Antibody Fv design against a Brucellaceae Sel1 repeat-containing protein

Target, a Sel1 repeat-containing protein from Brucellaceae: MVQSQSLLQRDKPATQDRILLELGLKYAIGRDCEIDVVEAHKWLNIAAIRGNQKAARMRNQVAATMSKSELAAALRGARDWMNAH

Starting Fv, with the heavy chain (HC) and light chain (LC) each numbered sequentially: VH: EVQLVESGPALVKPTQTLTLTCSFSGFSLSTDGVGVSWIRQPPGKALEWLALITYRHDEDYITYSSSLKTRLTISKDTSKSQVVLTMTNMDPVDTATYYCARLPPRVRPFFYYFDLWGRGTLVTVSS VL: QPVLTQPPSASGTPGQRVTISCSGSSSNIRYSSVSWYQQVPGTAPKLLIYGNSDRPSGVPDRFSGSKSATSASLAISGLQSEDEADYYCAARDIDSDDAWVFGGGTKLTVL

Co-folded model of the target and the binder:
């Protein structure tokens, strides 16, 4: 499994995925906005599903500070966004 | 007044298991988001983080130093206001002062810090 | 060897301003807030700065912190003899399974 993936060369986490990562980080630390863990988790989760491993680790850090209702809202938001695009 | 005090053996033989207790007062591990961490410092060397236990929504969240996690177990007893660290297979390189420290409640993602520290307890591992 | 790099020593004379750097990477300081700890020899560490630049109650305003990209800095203005101590920066590191990482420490000497 790992061997076959190394033969199918893939670029480093794509720069388009970096936009999603940076958006999630913006909401997680409150850069130029109020902190919003629901938006943070949503965008980091979308990037993680697209294969960004750093986003997956950051998403898990955000999730550790969220309530169950906040997490459910973030998961719904990510699903809705991905379904509409 | 918030205080943390470390206790445990001053001397441990190689291969033995170390058990350290952090007894604290002035806060509760039932408070959402609060935590206790263990950090050590070999004589004359830098601080090294070991473990963290936090409490959120009736669940404990535990993290360990990646290089030591197979040797570490952290647990709490909320009714006794204690956190316990167990470290297996002690070696002379594990000789250090061991500290416990508080993670304050309601920390945000990526904004963690240790606001209060115990005085530390020296553990010597001699062959 | 520490993930966060600090100069091993720094010095100044009373009344001067001294800065201590903390160099990290995109796996830590870029996204994690930085905290700073003062350790007077023979004592436990004490929180000095959290959230990159915030001071806890009881820390004089001559201590200040800042962060830029993947680096952080602690500044001490109006240096006093009691400021002679070891100083450590700390942050979370995503590439180390979200471990806490400390800098190697800086020994500050007041001349």
């Amino acid at each position: 499994m790992v061997q076959s993936q190394s033969l199918l060369q893939r670029d480093k986490p794509a720069t388009q995925d970096r936009i999603l990562l940076e958006l999630g980080l913006k909401y997680a630390i409150g850069r130029d906005c109020e902190i919003d863990v629901v938006e943070a988790h949503k965008w980091l989760n979308i990037a993680a599903i697209r294969g960004n491993q750093k986003a997956a680790r950051m998403r898990n850090q955000v999730a550790a500070t969220m309530s169950k209702s906040e997490l459910a809202a973030a998961l719904r938001g990510a699903r809705d966004w991905m379904n509409a695009h | 007044e918030v205080q943390l005090v470390e206790s445990g053996p001053a001397l441990v033989k190689p291969t033995q298991t170390l058990t350290l207790t952090c007894s604290f007062s002035g806060f509760s591990l039932s408070t959402d988001g609060v935590g206790v961490s263990w950090i050590r410092q070999p004589p004359g060397k830098a601080l090294e983080w070991l473990a963290l236990i936090t409490y959120r929504h009736d669940e404990d969240y535990i993290t360990y130093s990646s290089s030591l996690k197979t040797r570490l177990t952290i647990s709490k007893d909320t009714s006794k206001s204690q956190v316990v660290l167990t470290m297996t297979n002690m070696d002379p390189v594990d000789t250090a002062t061991y500290y416990c420290a508080r993670l304050p409640p309601r920390v945000r993602p990526f904004f963690y810090y240790f606001d209060l520290w115990g005085r530390g307890t020296l553990v010597t591992v001699s062959s | 060897q520490p993930v966060l790099t600090q100069p091993p020593s720094a010095s100044g004379t009373p009344g001067q301003r001294v800065t201590i750097s903390c160099s990290g990477s995109s796996s830590n300081i870029r996204y994690s807030s930085v905290s700073w700890y003062q350790q007077v020899p023979g004592t436990a560490p004490k929180l000095l700065i959290y959230g990159n630049s915030d001071r806890p109650s009881g820390v004089p305003d001559r201590f200040s912190g800042s962060k830029s990209a993947t680096s952080a800095s602690l500044a001490i203005s109006g240096l006093q003899s009691e400021d002679e101590a070891d100083y450590y920066c700390a942050a979370r590191d995503i590439d180390s399974d979200d471990a806490w990482v400390f800098g190697g420490g800086t020994k500050l000497t007041v001349l």

All structures and binding effects described here were computed, and none was measured.

Round 1. LC S32Q in CDR-L1 and LC I94V in CDR-L3 were made on the starting design, which could not be placed reliably on the target, so the old contacts were unknown. The calculation favored the pair, and it became the working design. LC Q32 hydrogen-bonded to target Q61, and the backbone of LC V94 to target R57. The longer reach of glutamine or the smaller bulk of valine may have helped the loops settle, but their effects were not separated.

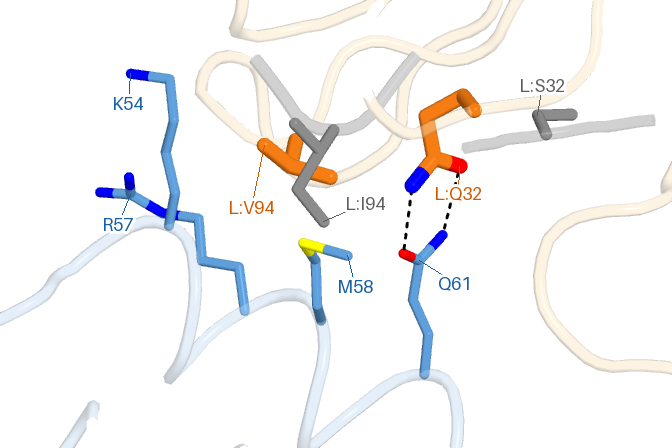
LC I94V and S32Q with target K54, R57, M58 and Q61; in the close-ups, old side chains are gray, new ones orange and target residues blue. The close-ups each come from a single predicted structure, whose polar contacts are dashed; only those that persist from model to model count as bonds in the text.

Round 2. HC F110S in CDR-H3 was paired with LC Y31W in CDR-L1. HC F110 had rested against target L25, A28, M58, Q61 and V62, and LC Y31 against target L21, L25, K54 and M58. The modelled interaction got much weaker, and the edits were dropped. No dependable binding arrangement remained. Serine probably left a largely hydrophobic patch uncovered, though the bulkier tryptophan may also have fitted poorly.

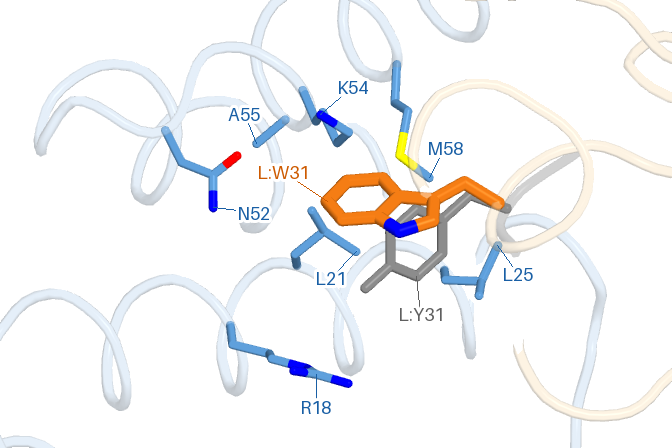
LC Y31W, with the variant laid onto the earlier pose, near target L21, L25, K54 and M58.

Round 3. HC R108K and LC Q32R came next. HC R108, in CDR-H3, had hydrogen-bonded to the backbone of target I29 and lain against target I35, while LC Q32 had bonded to target Q61. The calculation strongly disfavored this variant, which was set aside. Its position on the target was uncertain. Lysine keeps the charge but lacks arginine's flat, hydrogen-bonding guanidinium group, and LC R32 may have brought positive charge too near target R57. Either could have been responsible.

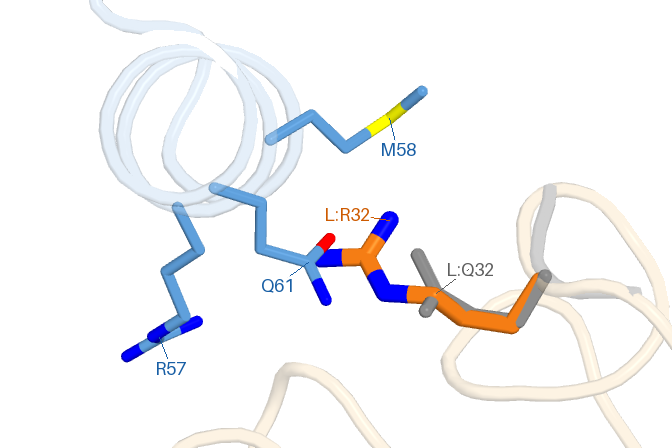
LC Q32R, with the variant laid onto the earlier pose, beside target R57, M58 and Q61.

Round 4. HC R106Y and P109K in CDR-H3 were combined with LC D95N in CDR-L3. HC R106 had no lasting target contact, HC P109 had sat against target V62 and T65, and LC D95 had formed salt bridges with target K54 and R57. The modelled interface deteriorated sharply, and none of the edits was kept. The Fv could no longer be placed with confidence. Plausible causes included exchanging a rigid proline for a flexible, charged residue beside target V62, and removing an acid that faced a basic patch.

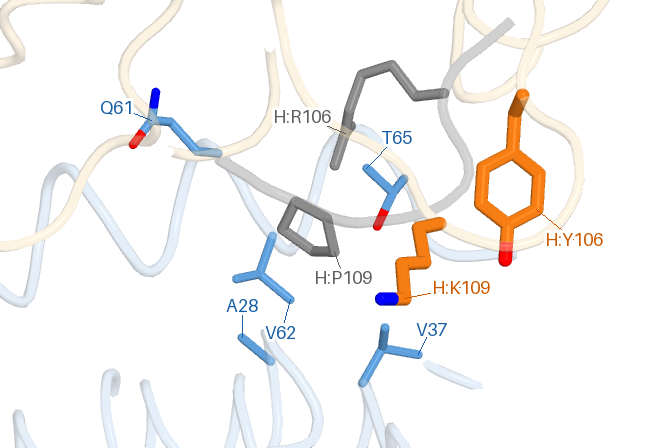
HC P109K and R106Y, with the variant laid onto the earlier pose, and target A28, V37, Q61, V62 and T65.

Round 5. LC R92V, S96T and D98N all fell in CDR-L3. LC R92 had only grazed target Q61, LC S96 had no persistent contact, and LC D98 had leaned on target Q61. The modelled interaction got stronger, and all three entered the working design. LC N98 lay against target R57 and Q61, hydrogen-bonding to the backbone of the former and to the latter. LC V92 and T96 only brushed target Q61 and R57, respectively. An amide can donate hydrogen bonds where a carboxylate cannot, which offered a likely explanation, although LC D98N was never tested alone.

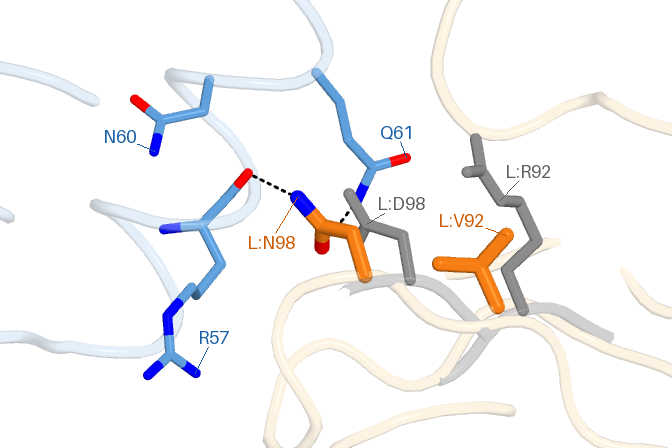
LC D98N and R92V with target R57, N60 and Q61.

Round 6. HC Y112N replaced a CDR-H3 tyrosine that had made only glancing contact with target Q61 and T65. The modelled interface improved, and the edit was carried forward. HC N112 hydrogen-bonded to target Q61, and HC P109 gained contact with target A28. CDR-H2 shifted too: HC H57 met target K68 and HC D58 formed a salt bridge with it, while HC H57 lost contacts with target M66 and the S67 backbone, and HC Y61 left target A64. A small amide seemed to suit this spot better than a poorly engaged ring, through its own bond or by letting the loops reseat.

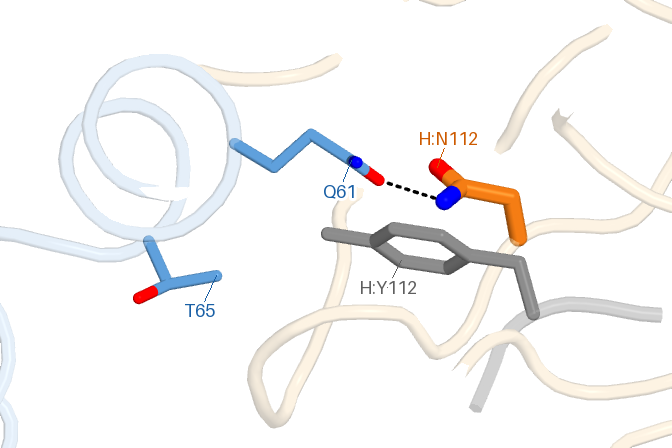
HC Y112N with target Q61 and T65.

Round 7. HC R108N shortened and neutralized the CDR-H3 side chain that now lay against target I35. It was heavily disfavored by the calculation and discarded. HC N108 touched target I29 instead. HC P109 lost target V37, and HC H57 and D58 lost target K68, while HC H57 picked up target M66 and LC Y31 reached target L21 and E22. The spread of changes suggested that arginine's length and shape helped set the Fv's orientation.

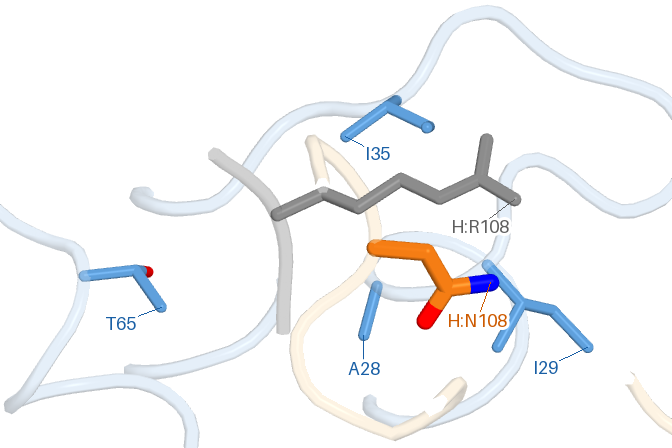
HC R108N with target A28, I29, I35 and T65.

Round 8. LC W100L altered a CDR-L3 residue with no sustained target contact. The modelled interaction got weaker, so tryptophan stayed. Leucine made no lasting contact either, but HC N112 lost its hydrogen bond to target Q61. The large ring may have supported CDR-H3 from within the Fv, an indirect role that target contacts alone could not establish.

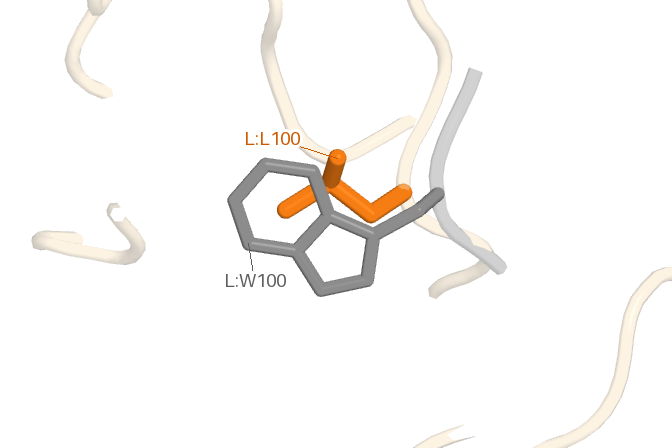
LC W100L, with no target residue close enough to be drawn.

Round 9. HC T54S in CDR-H2 accompanied a repeat of HC R108N. HC T54 had no regular contact with the target, and HC R108 had rested on target I35. Under these edits the modelled interface deteriorated badly, and both were rejected. HC S54 did not engage the target, HC N108 again moved to target I29, and the same contacts with target V37 and K68 disappeared. Since HC R108N had done similar damage alone, it was the probable cause, and the serine offered no evident rescue.

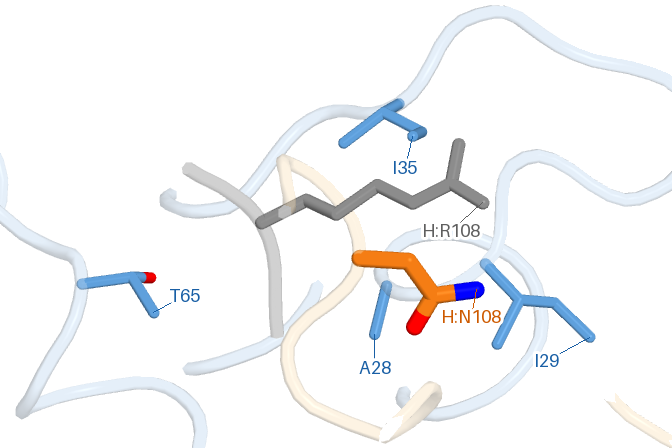
HC R108N with target A28, I29, I35 and T65.

Round 10. HC H57L in CDR-H2 was tried with HC F110Y. HC H57 had hydrogen-bonded to the backbone of target M66 and touched target S67 and K68, and HC F110 had covered target L25, A28, I29, M58, Q61 and V62. The modelled interaction was essentially unchanged, and the working design stood. HC Y110 preserved the ring's contacts and added a hydrogen bond to the backbone of target M58. HC L57 kept only target K68, and HC N112 lost its bond to target Q61. Tyrosine appeared to fit, though gains and losses may have cancelled.

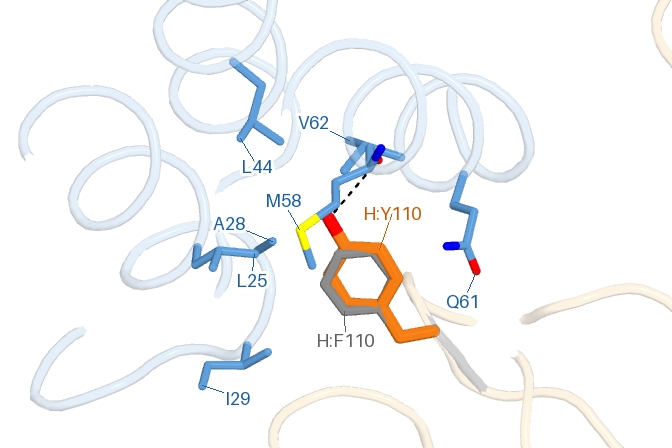
HC F110Y among target L25, A28, I29, L44, M58, Q61 and V62.

Round 11. HC P109F put an aromatic residue where proline had nestled against target A28, V37 and V62. The calculation disfavored it by a wide margin, and proline was retained. HC F109 kept those contacts and added target T65, but HC F110 lost target I29 and CDR-H2 lost target K68, with new contacts forming at target L21, A64 and the T65 backbone. As with lysine in round 4, a larger residue without proline's backbone constraint may have disturbed the seating of CDR-H3.

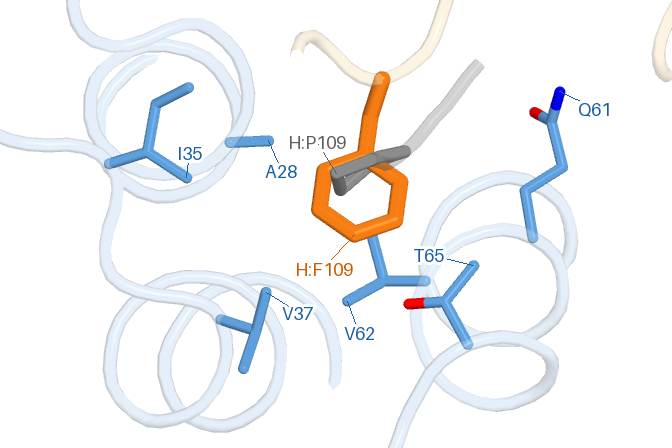
HC P109F with target A28, I35, V37, Q61, V62 and T65.

Round 12. HC F110V was joined by LC D95Q. The phenylalanine had spanned the patch from target L25 to V62, whereas LC D95 by now only skimmed target K54 and R57. A far weaker modelled interaction resulted, and neither edit was adopted. The variant had no trustworthy placement. Valine is hydrophobic but probably too small to replace the ring, consistent with the serine and tyrosine variants. Loss of the LC acid may have contributed as well.

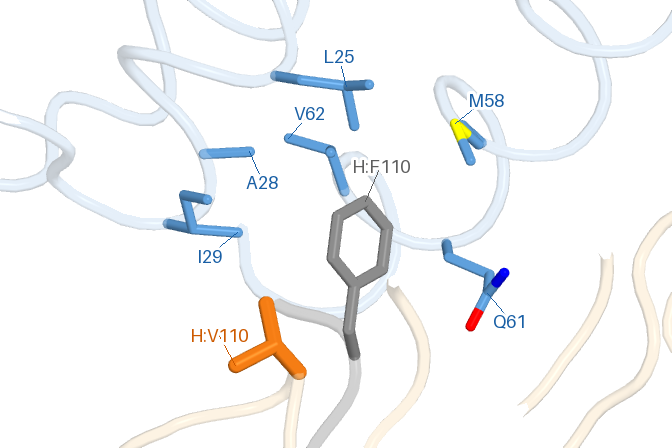
HC F110V, with the variant laid onto the earlier pose, among target L25, A28, I29, M58, Q61 and V62.

Round 13. HC D58G and LC Q32G removed side chains that had formed, respectively, a salt bridge with target K68 and a hydrogen bond with target Q61. The calculation rated the variant about level with the working design, which was kept. Neither glycine held a contact with the target. These polar interactions apparently contributed little net benefit, perhaps because water could replace them. That also made the lost K68 salt bridge an unlikely sole cause of the setbacks in rounds 7, 9 and 11.

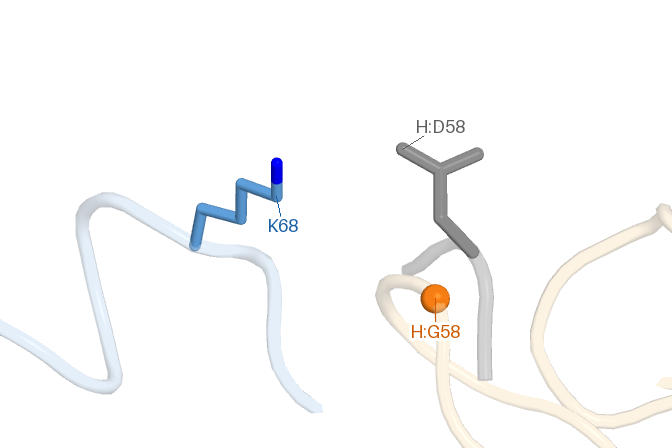
HC D58G with target K68.

Round 14. LC Y31D and V92L changed a tyrosine lying against target L25 and I29 and a valine at the fringe of target Q61. The modelled interface deteriorated, and the pair was not taken forward. LC L92 made fuller contact with target Q61, but LC D31 retained only target L25, and LC R30 came close to the like-charged target K54. Replacing a ring with a carboxylate on a hydrophobic surface was the likelier cost, though it was not isolated.

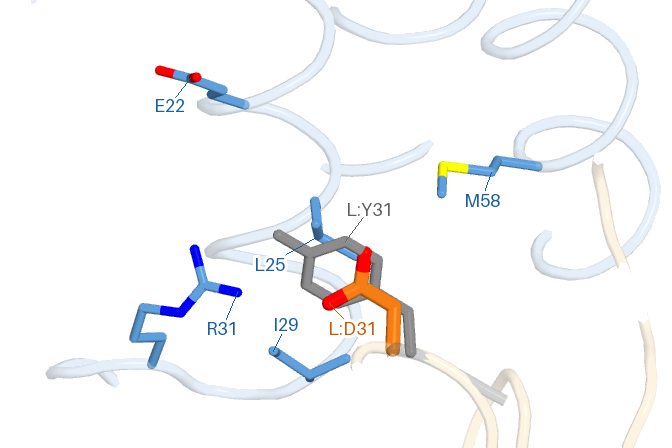
LC Y31D with target E22, L25, I29, R31 and M58.

Round 15. LC D95E lengthened the CDR-L3 acid that had been in marginal contact with target K54 and R57. The modelled interaction held about steady, so aspartate remained. LC E95 formed a salt bridge with target R57. The cost of ordering and desolvating a longer charged side chain may have offset that gain.

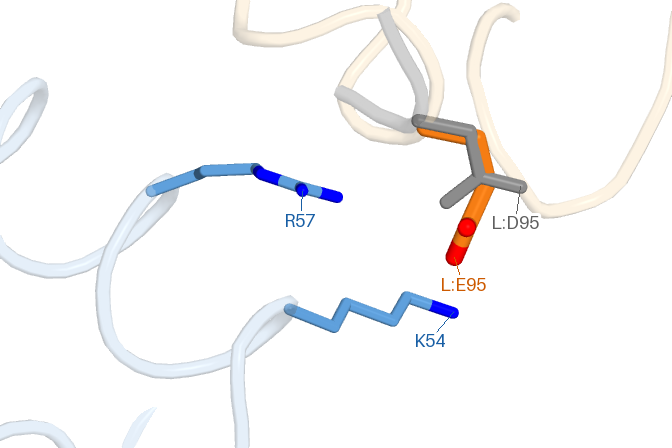
LC D95E with target K54 and R57.

The best design overall came from round 6 and carried HC Y112N with LC S32Q, R92V, I94V, S96T and D98N. Its predicted interface was confident, and its modelled interaction was far stronger than that of the start.

Final sequence: VH: EVQLVESGPALVKPTQTLTLTCSFSGFSLSTDGVGVSWIRQPPGKALEWLALITYRHDEDYITYSSSLKTRLTISKDTSKSQVVLTMTNMDPVDTATYYCARLPPRVRPFFNYFDLWGRGTLVTVSS VL: QPVLTQPPSASGTPGQRVTISCSGSSSNIRYQSVSWYQQVPGTAPKLLIYGNSDRPSGVPDRFSGSKSATSASLAISGLQSEDEADYYCAAVDVDTDNAWVFGGGTKLTVL

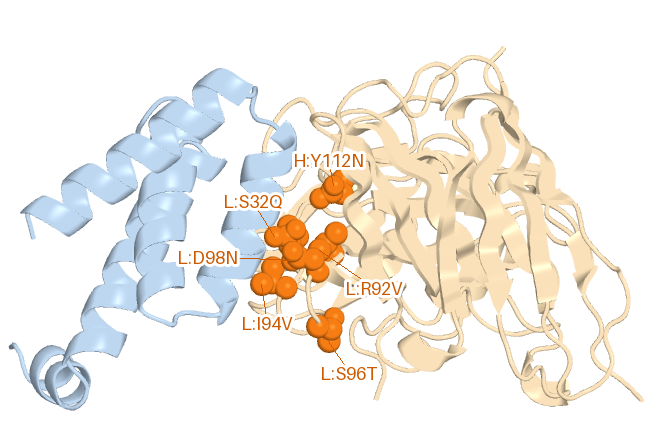
The whole final complex, with the target pale blue, the binder pale orange and side chains that differ from the start as orange spheres.

The predictions favored a CDR-H3 fitted closely to the target's hydrophobic surface: arginine at HC 108 against target I35, proline at HC 109 against target A28, V37 and V62, and an aromatic ring at HC 110 over target L25, A28, I29, M58, Q61 and V62. The best designs kept LC Y31 on the edge of that patch and LC W100 as a possible internal support.

Around target R57 and Q61, the favored design used small amides at HC 112 and LC 98, with LC V94 against target K54, R57 and M58 and LC D97 in a salt bridge with target R57. Either acid served at LC 95. In CDR-H2, HC R56 met target A63 and A64 but was never varied, while HC H57 and D58, like LC Q32, appeared replaceable.

The calculations argued most directly against asparagine at HC 108, phenylalanine at HC 109 and leucine at LC 100. Combined edits also cautioned against shrinking HC 110, replacing LC Y31, neutralizing LC 95 or putting arginine at LC 32. An added contact was no guarantee of stronger predicted binding.